# Side-chain swaps in a minibinder for a Frankia amidase

The target is N-acetylmuramoyl-L-alanine amidase from Frankia tisae.

Target sequence: MTPTLYPPARLRPVRNTSGLMIQPTRGLIAHVQVGTGSLFGWFDNAASQVSSHLWLSRNGDFEQYVPFDQRAWAQAAGNPYWISCECEGYETEDYTPVQITRLAELFNWGMREFGWKGEITDSPNGYGLGTHRMGGQAWGGHS

Starting binder: MKKFDKFQSLAFVLAILDSGRKLSPREIRRLVSALDYFMSNGYSSDIEDIVEEVFARVEEIRRRR

Computed backbone of the complex, before any changes:
């Protein structure tokens, strides 16, 4: 049984989503939000043409915008294969200790529930925990 | 720019430890590199908080396994 929701997350569905994911998903891509505050309004705006599955605040709170069986618009050709999480903050600042812990918990949960490999990768053809830059030019320019 | 990579590395290491497997020598170097980056870049109060959280989490995992 493959879950579609992350239990700790506040569910806030957005309209920027498309077809079904290709199962099993390859892993998780963590993104720098390059900003603060929830992304719900931006992702529920059809004109933005971007979204992610999850958002992780500096305080360790998750919002979920796209069910895990549907494609978010976070990594172009990678959209069918990778779950995405936007991490609140900027490229040039330290992330909070709780953000580190919550991201670790999410990845560990995905290893259990989706069979994600316990690997870190910088290749769009890899598996496990990936980075934004491996997908080239991301929707909305987030790193 | 590289801070996010180090943040991600710490999260990855914690996830692997929580899964019950040992870190490989390469993964240990990744952890050390991330901690060294933060210490070298002058965010000492943030580093103490990060290290404290990581060690508290590691101890929690060890007690539950």
């Amino acid at each position: 049984m493959t879950p579609t929701l992350y239990p700790p997350a506040r569910l806030r569905p957005v309209r920027n989503t498309s077809g079904l994911m290709i199962q099993p998903t390859r892993g998780l891509i963590a993104h720098v939000q390059v900003g603060t505050g929830s992304l719900f309004g931006w992702f529920d705006n059809a004109a933005s043409q971007v979204s992610s599955h999850l958002w992780l605040s500096r305080n360790g709170d998750f919002e979920q915008y796209v069910p895990f069986d549907q494609r978010a618009w976070a990594q172009a050709a990678g959209n069918p294969y990778w779950i995405s999480c936007e991490c609140e903050g900027y490229e040039t600042e330290d992330y909070t200790p709780v953000q580190i812990t919550r991201l670790a918990e999410l990845f560990n949960w995905g290893m259990r529930e989706f069979g994600w490999k316990g690997e870190i990768t910088d290749s769009p053809n890899g598996y496990g925990l990936g980075t934004h830059r491996m997908g080239g030019q991301a929707w909305g320019g987030h790193s | 720019m590289k801070k996010f990579d180090k943040f991600q590395s710490l999260a990855f290491v914690l996830a692997i430890l929580d899964s019950g497997r040992k870190l490989s020598p390469r993964e240990i170097r990744r952890l050390v590199s991330a901690l060294d980056y933060f210490m070298s870049n002058g965010y000492s109060s943030d580093i103490e908080d990060i290290v404290e959280e990581v060690f508290a989490r590691v101890e929690e995992i060890r007690r539950r396994r």

Every structure and binding verdict here comes from computation, not experiment.

## Candidate 1

Is binding gained or reduced with Ala11Ile + Phe12Arg in the binder?

Prediction: Reduced, sharply. In the starting design, the running best for now, both positions lie in the first helix. Ala11 faces target Leu103 and Ala104, while Phe12 covers Phe107, Gly118, Glu119, Ile120 and Leu129. The candidate has no reliable placement. A charge on this largely nonpolar patch could be responsible, as could crowding at position 11.

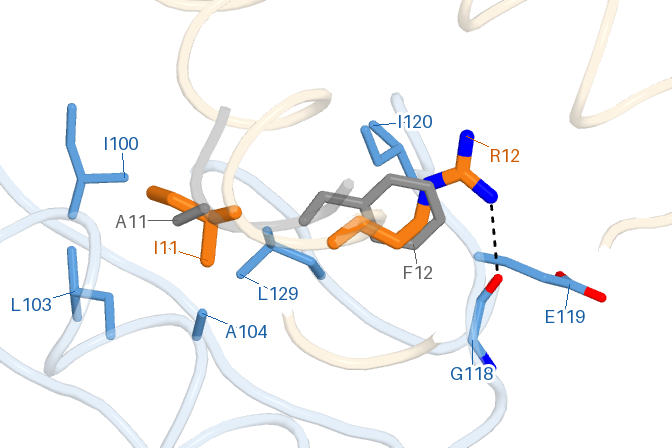
Phe12Arg and Ala11Ile near target Leu103, Ala104, Ile120 and Leu129, with old side chains gray, new ones orange and target residues blue. Only one of the repeated predictions is pictured each time, with dashes for its possible hydrogen bonds; the discussion ignores those that don't recur across predictions.

## Candidate 2

Should I expect Phe7Gln + Ile16Lys + Asp18Asn + Tyr43Ser to leave binding intact, or change it?

Prediction: Change it, much for the worse. Binder Phe7 nestles among target Cys87, Tyr95, Gln99, Ile100 and Leu103, and Ile16 meets Met111 and Gly118. Asp18 and Tyr43 are peripheral. Making those hydrophobic anchors polar may explain why no convincing complex emerges.

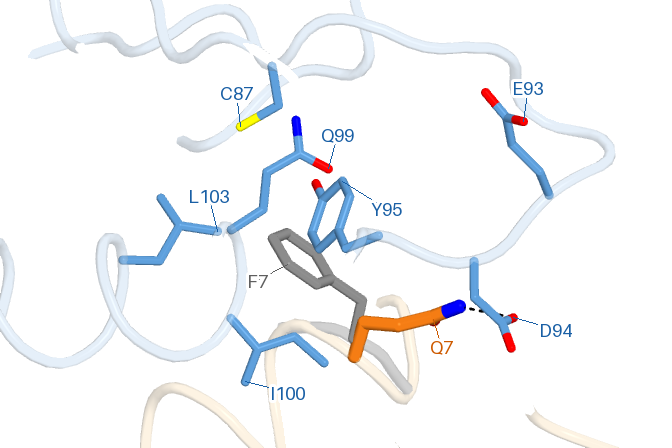
Phe7Gln beside target Cys87, Tyr95, Ile100 and Leu103.

## Candidate 3

Rank Phe4Ile + Ile50Thr against the running best: which binds more strongly?

Prediction: The running best. In the binder's opening loop, Phe4 reaches target Ala30, His31, Val32, Cys87 and Tyr95; isoleucine keeps only Val32 and Tyr95. In the third helix, Ile50 rests against target Pro97 and Ile100, whereas threonine just grazes Pro97. Both smaller side chains cover less surface, a likely cost.

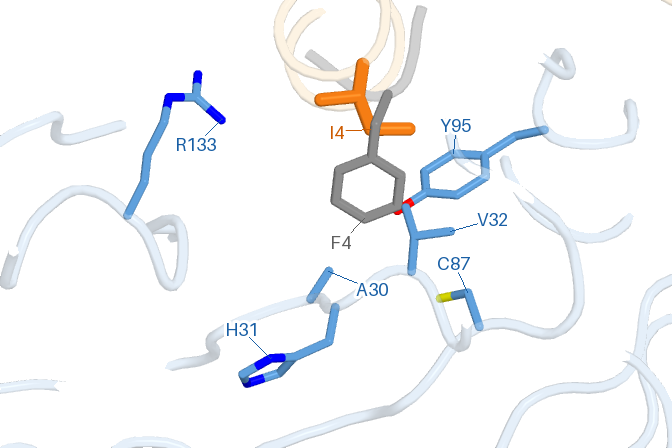
Phe4Ile near target Ala30, His31, Val32, Cys87 and Tyr95.

## Candidate 4

Good or bad for binding: Phe4Met + Asp49Tyr?

Prediction: Very bad. The binder's position becomes uncertain. Asp49, in its third helix, has no lasting hold on the target to lose, so suspicion falls on position 4, where flexible methionine may be a poor substitute for a flat ring. An effect of the added tyrosine remains possible.

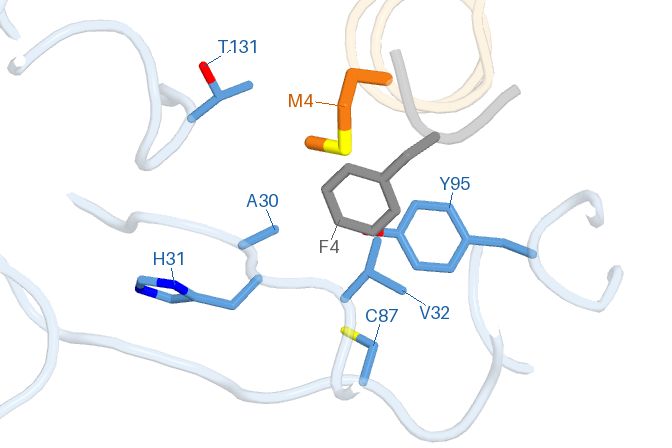
Phe4Met near target His31, Val32, Cys87 and Tyr95.

## Candidate 5

What does Met1Lys + Leu10Gln do to the strength of the complex?

Prediction: Weakens it. Binder Gln10 still meets target Ile100, but an amide presumably suits that hydrocarbon neighbor less than leucine does. Lys1 only brushes target Asp122. The binder's opening loop also rearranges: Lys3 trades its salt bridge with target Asp94 for a backbone hydrogen bond to Asp122, and Phe4 leaves Ala30 and gains Ile120 and Thr121.

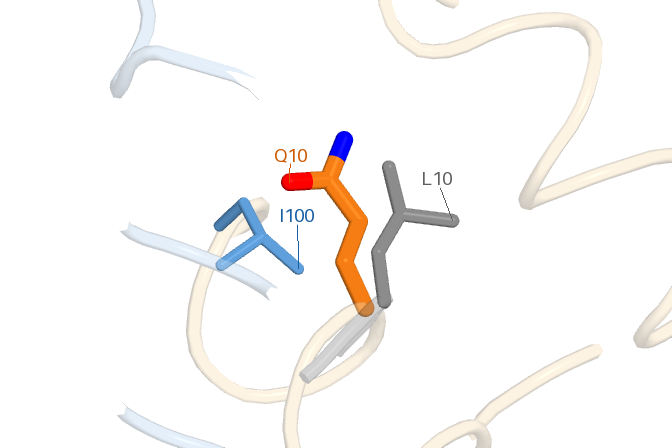
Leu10Gln beside target Ile100.

## Candidate 6

True or false: Phe4Val + Asp5Glu + Phe12Val + Arg57Leu makes the binder weaker.

Prediction: True, far weaker. No dependable binding arrangement appears. Valine probably cannot span the surfaces covered by binder Phe4 and Phe12. Glu5 retains the charge that Asp5 uses in a salt bridge with target Arg133, and Arg57 sits outside the interface, making those swaps less obvious suspects.

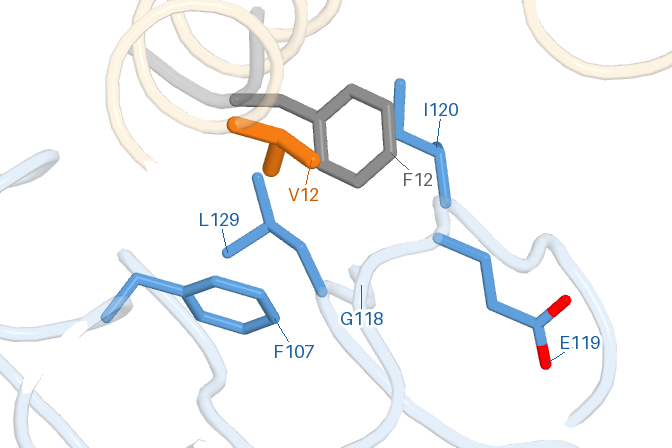
Phe12Val near target Phe107, Ile120 and Leu129.

## Candidate 7

Is binding gained or reduced with Phe7Val + Gln8Asn?

Prediction: Greatly reduced. Both first-helix side chains shrink, and the binder finds no clear seat. Valine may leave a gap beside target Tyr95 and Leu103, while asparagine may be too short to repeat Gln8's hydrogen bond to the backbone of target Gly130.

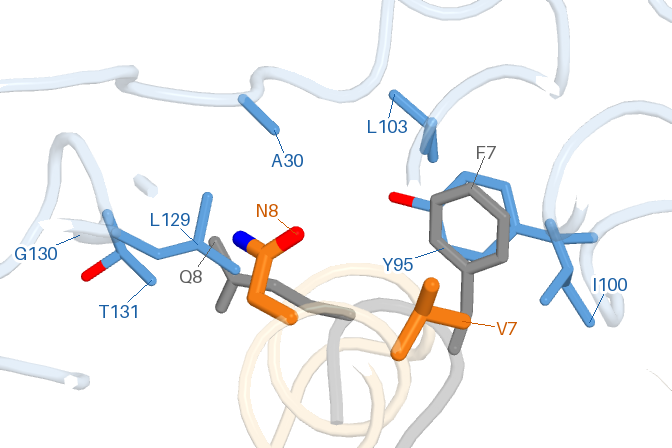
Phe7Val and Gln8Asn near target Tyr95, Leu103, Leu129 and Gly130.

## Candidate 8

Should I expect Gln8Ile + Asp18Asn + Phe38Lys + Tyr43His to preserve binding, or change it?

Prediction: Change it, for the worse by a wide margin. The modelled complex is unreliable. Isoleucine's side chain cannot hydrogen-bond to target Gly130, again suggesting a role for binder Gln8. The other positions only skim target Asn108 or Asp94, although a lysine replacing Phe38 in the second helix might unsettle the binder's fold.

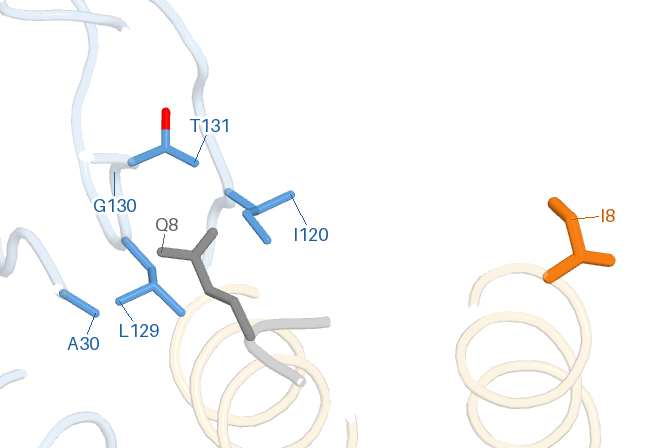
Gln8Ile, laid onto the earlier design's pose, near target Ile120, Leu129 and Gly130.

## Candidate 9

Rank Phe7Ala + Phe12Leu against the running best: which holds the target more tightly?

Prediction: The running best, by far. With both rings gone from the first helix, the binder cannot be placed with any certainty. Leucine preserves some bulk near target Ile120, but alanine offers almost none beside Tyr95, so position 7 may be the larger loss.

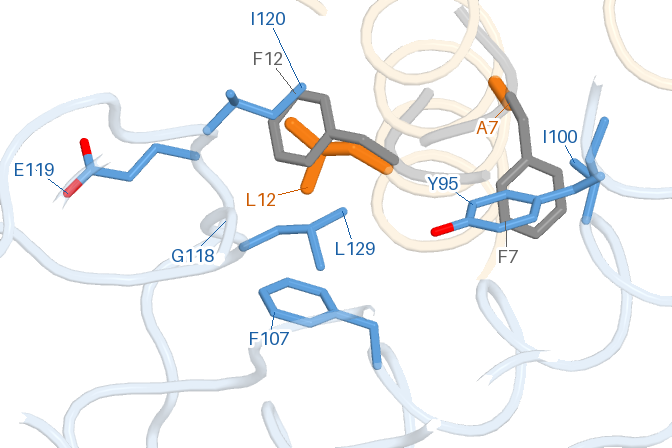
Phe12Leu and Phe7Ala near target Tyr95, Ile100, Phe107 and Ile120.

## Candidate 10

Good or bad for binding: Phe7Leu + Asp18His?

Prediction: Bad, severely so. Even with a sizable hydrophobic residue at binder position 7, no trustworthy complex forms. The site beside target Tyr95 seems to need phenylalanine's shape as well as its oiliness. Asp18 makes only glancing contact with target Asn108, but its swap may contribute.

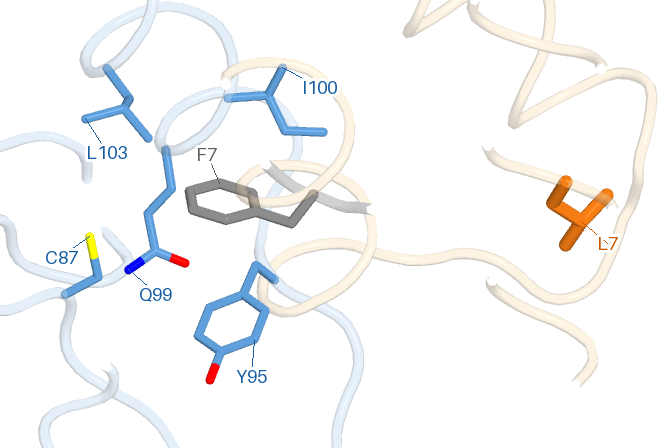
Phe7Leu, laid onto the earlier design's pose, near target Tyr95, Ile100 and Leu103.

## Candidate 11

What does Ile47Leu + Arg57Lys do to the strength of the complex?

Prediction: Strengthens it. In the binder's third helix, Leu47 reaches target Pro97, where isoleucine has no persistent contact. Leucine branches farther from the backbone, which may suit that reach. Position 57 stays off the target. Binder Phe7 gains target Asp94, while Lys3 loses its salt bridge there and Phe4 leaves Ala30. Both swaps carry forward into a new running best.

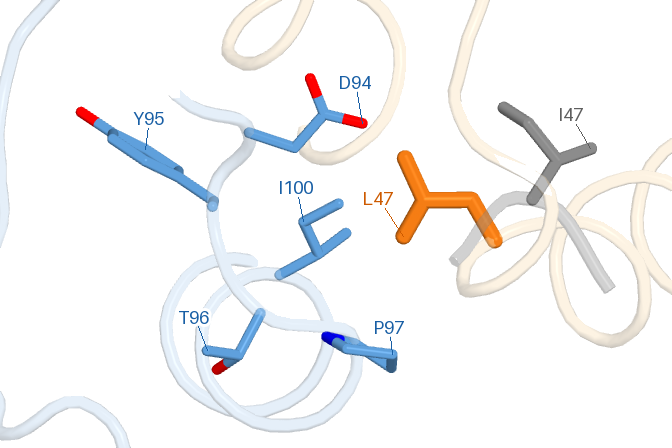
Ile47Leu near target Asp94, Pro97 and Ile100.

## Candidate 12

True or false: Lys3Asn + Ile50Leu weakens binding.

Prediction: False, it becomes stronger. In the running best, binder Ile50 touches only target Pro97; leucine meets Ile100 too, and binder Leu14 picks up Thr101. This fuller nonpolar fit plausibly outweighs the backbone hydrogen bond to target Asp122 lost at position 3. Both swaps join the running best.

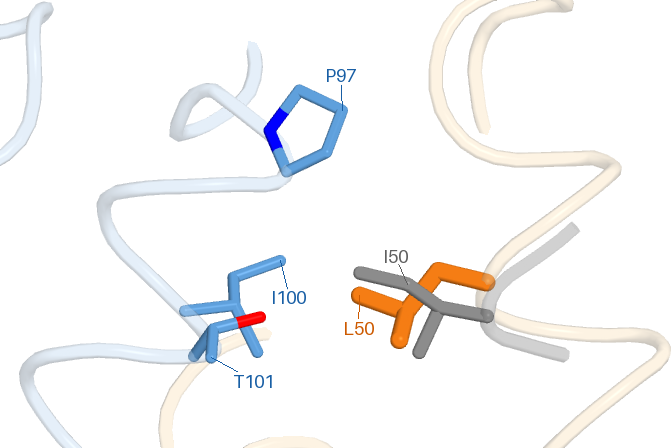
Ile50Leu near target Pro97, Ile100 and Thr101.

## Candidate 13

Is binding gained or reduced with Met1Ser + Ala11Val + Ser40Glu + Asp46Lys?

Prediction: Gained. Binder Ala11 now touches just target Leu103, whereas valine also reaches Ile100, Ala104 and Leu129, apparently filling spare room. In the third helix, Asp46 only grazes target Pro97; lysine lies against Asp94 and hydrogen-bonds to its backbone, bringing a complementary charge. Ser1 and Glu40 make little or no contact.

Binder Gln8 adds hydrogen bonds to the target backbone at Thr121 and Leu129, though Phe12 loses Phe107. No swap can claim sole credit, and all enter the running best.

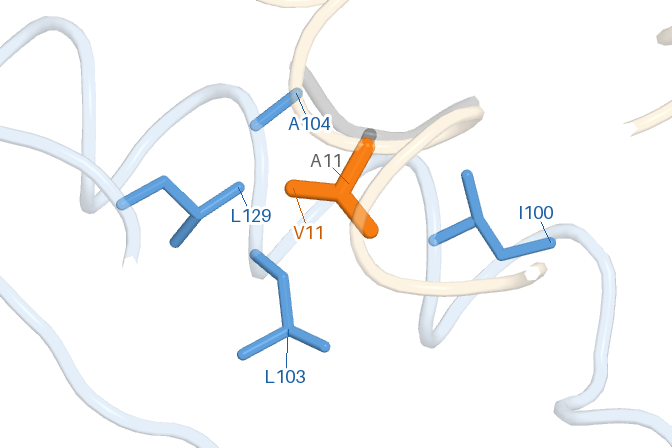
Ala11Val among target Ile100, Leu103, Ala104 and Leu129.

## Candidate 14

Should I expect Asn3Tyr + Lys6Met + Ser9Asp + Ile16Lys to leave binding intact, or change it?

Prediction: Change it, heavily for the worse. In the running best, binder Lys6 forms a salt bridge with target Asp94, and Asn3 has recovered the backbone bond to Asp122. Both links disappear. Tyr3 lies against target Thr92 and Glu93, and Phe4 leaves Ile120, Thr121 and Asp122. Lys16 hydrogen-bonds to target Gly118 but gives up Met111, while position 9 remains marginal. The new contacts seem a poor exchange.

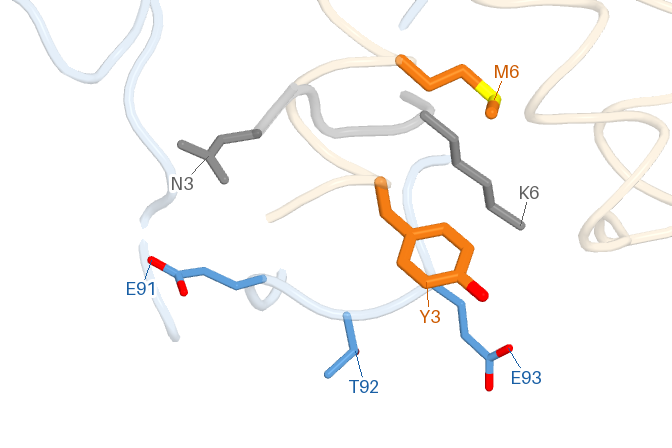
Asn3Tyr and Lys6Met near target Glu91, Thr92 and Glu93, with the old binder laid onto the new pose.

## Candidate 15

Rank Leu14Glu + Tyr43Asn against the running best: which is the stronger binder?

Prediction: The running best, by a long way. Binder Leu14, in the first helix, lies across target Ile100, Thr101 and Ala104. Glutamate hydrogen-bonds to Thr101 but loses Ile100, and probably pays for partly burying its charge. Position 43 loses a faint touch on target Asp94. The binder shifts, and Phe4 again leaves the Ile120 loop.

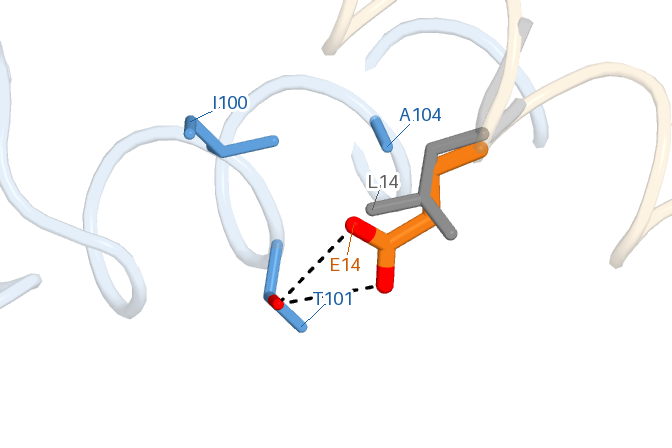
Leu14Glu beside target Ile100, Thr101 and Ala104.

## Candidate 16

Good or bad for binding: Phe7Arg + Leu14Pro + Arg30Lys + Leu50Tyr?

Prediction: Very bad. Binder Arg7 keeps target Tyr95 and hydrogen-bonds to the backbone at Glu91 and Glu93, but much else erodes. Pro14, liable to distort the first helix, retains only target Ala104. Lys30, in the second helix, lacks arginine's hydrogen bond to Gly118. Tyr50 loses Pro97, and Val11 loses Ile100 and Ala104. The added polar bonds apparently cannot compensate.

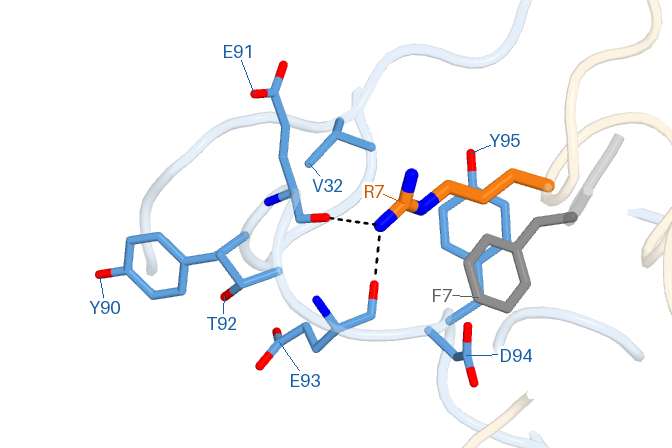
Phe7Arg near target Val32, Glu91, Glu93 and Tyr95.

## Candidate 17

What does Asn3Ser + Phe12Leu do to the strength of the complex?

Prediction: Weakens it. Binder Leu12 keeps target Gly118, Glu119 and Ile120 and adds Phe107, so its own contacts do not explain the decline. Ser3 lacks the backbone bond to target Asp122, and Phe4 loses Ile120, Thr121 and Asp122. A loosened opening loop is a plausible cause, though either swap could trigger it.

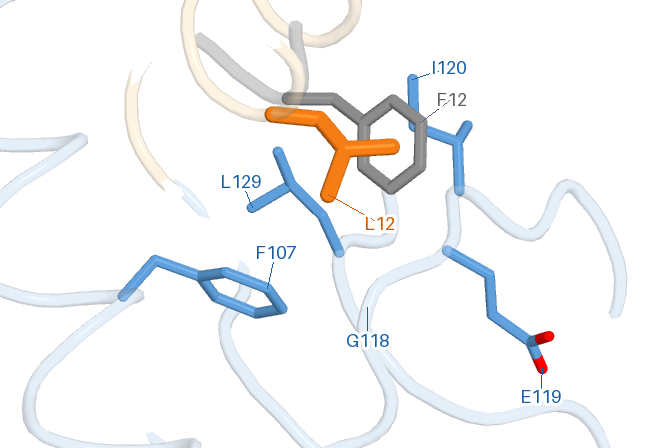
Phe12Leu near target Phe107, Gly118, Glu119 and Ile120.

## The best design

Candidate 13 is the overall best, with a confidently modelled interface and predicted binding far stronger than at the start. It carries Met1Ser + Lys3Asn + Ala11Val + Ser40Glu + Asp46Lys + Ile47Leu + Ile50Leu + Arg57Lys.

Final binder: SKNFDKFQSLVFVLAILDSGRKLSPREIRRLVSALDYFMENGYSSKLEDLVEEVFAKVEEIRRRR

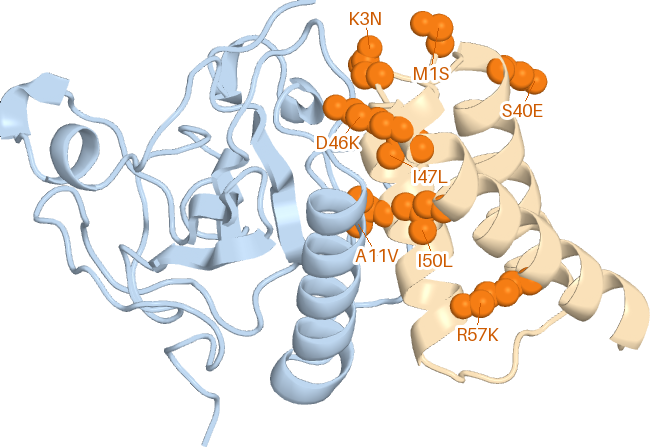
The final complex, with the target pale blue, the binder pale orange and side chains that differ from the start as orange spheres.

## What does this target want from a binder?

The predictions favor nonpolar side chains along the target helix from Pro97 to Met111: binder Leu10, Val11, Leu14, Ala15 and Ile16 from the first helix, with Leu47 and Leu50 from the third. They also favor phenylalanine at binder position 7, against target Tyr95, and at positions 4 and 12, against the Ile120 loop.

The favored polar groups have specific partners. Binder Gln8 hydrogen-bonds to the target backbone at Thr121, Leu129 and Gly130, and Arg30 to Gly118. Binder Lys6, Ser44 and Lys46 gather around acidic target Asp94.

The predictions disfavor shrinking the aromatic anchors, replacing Gln8, or putting polar groups or proline on the hydrophobic face, even when a new hydrogen bond results. Because every candidate combines swaps, each preference at a single position remains an inference.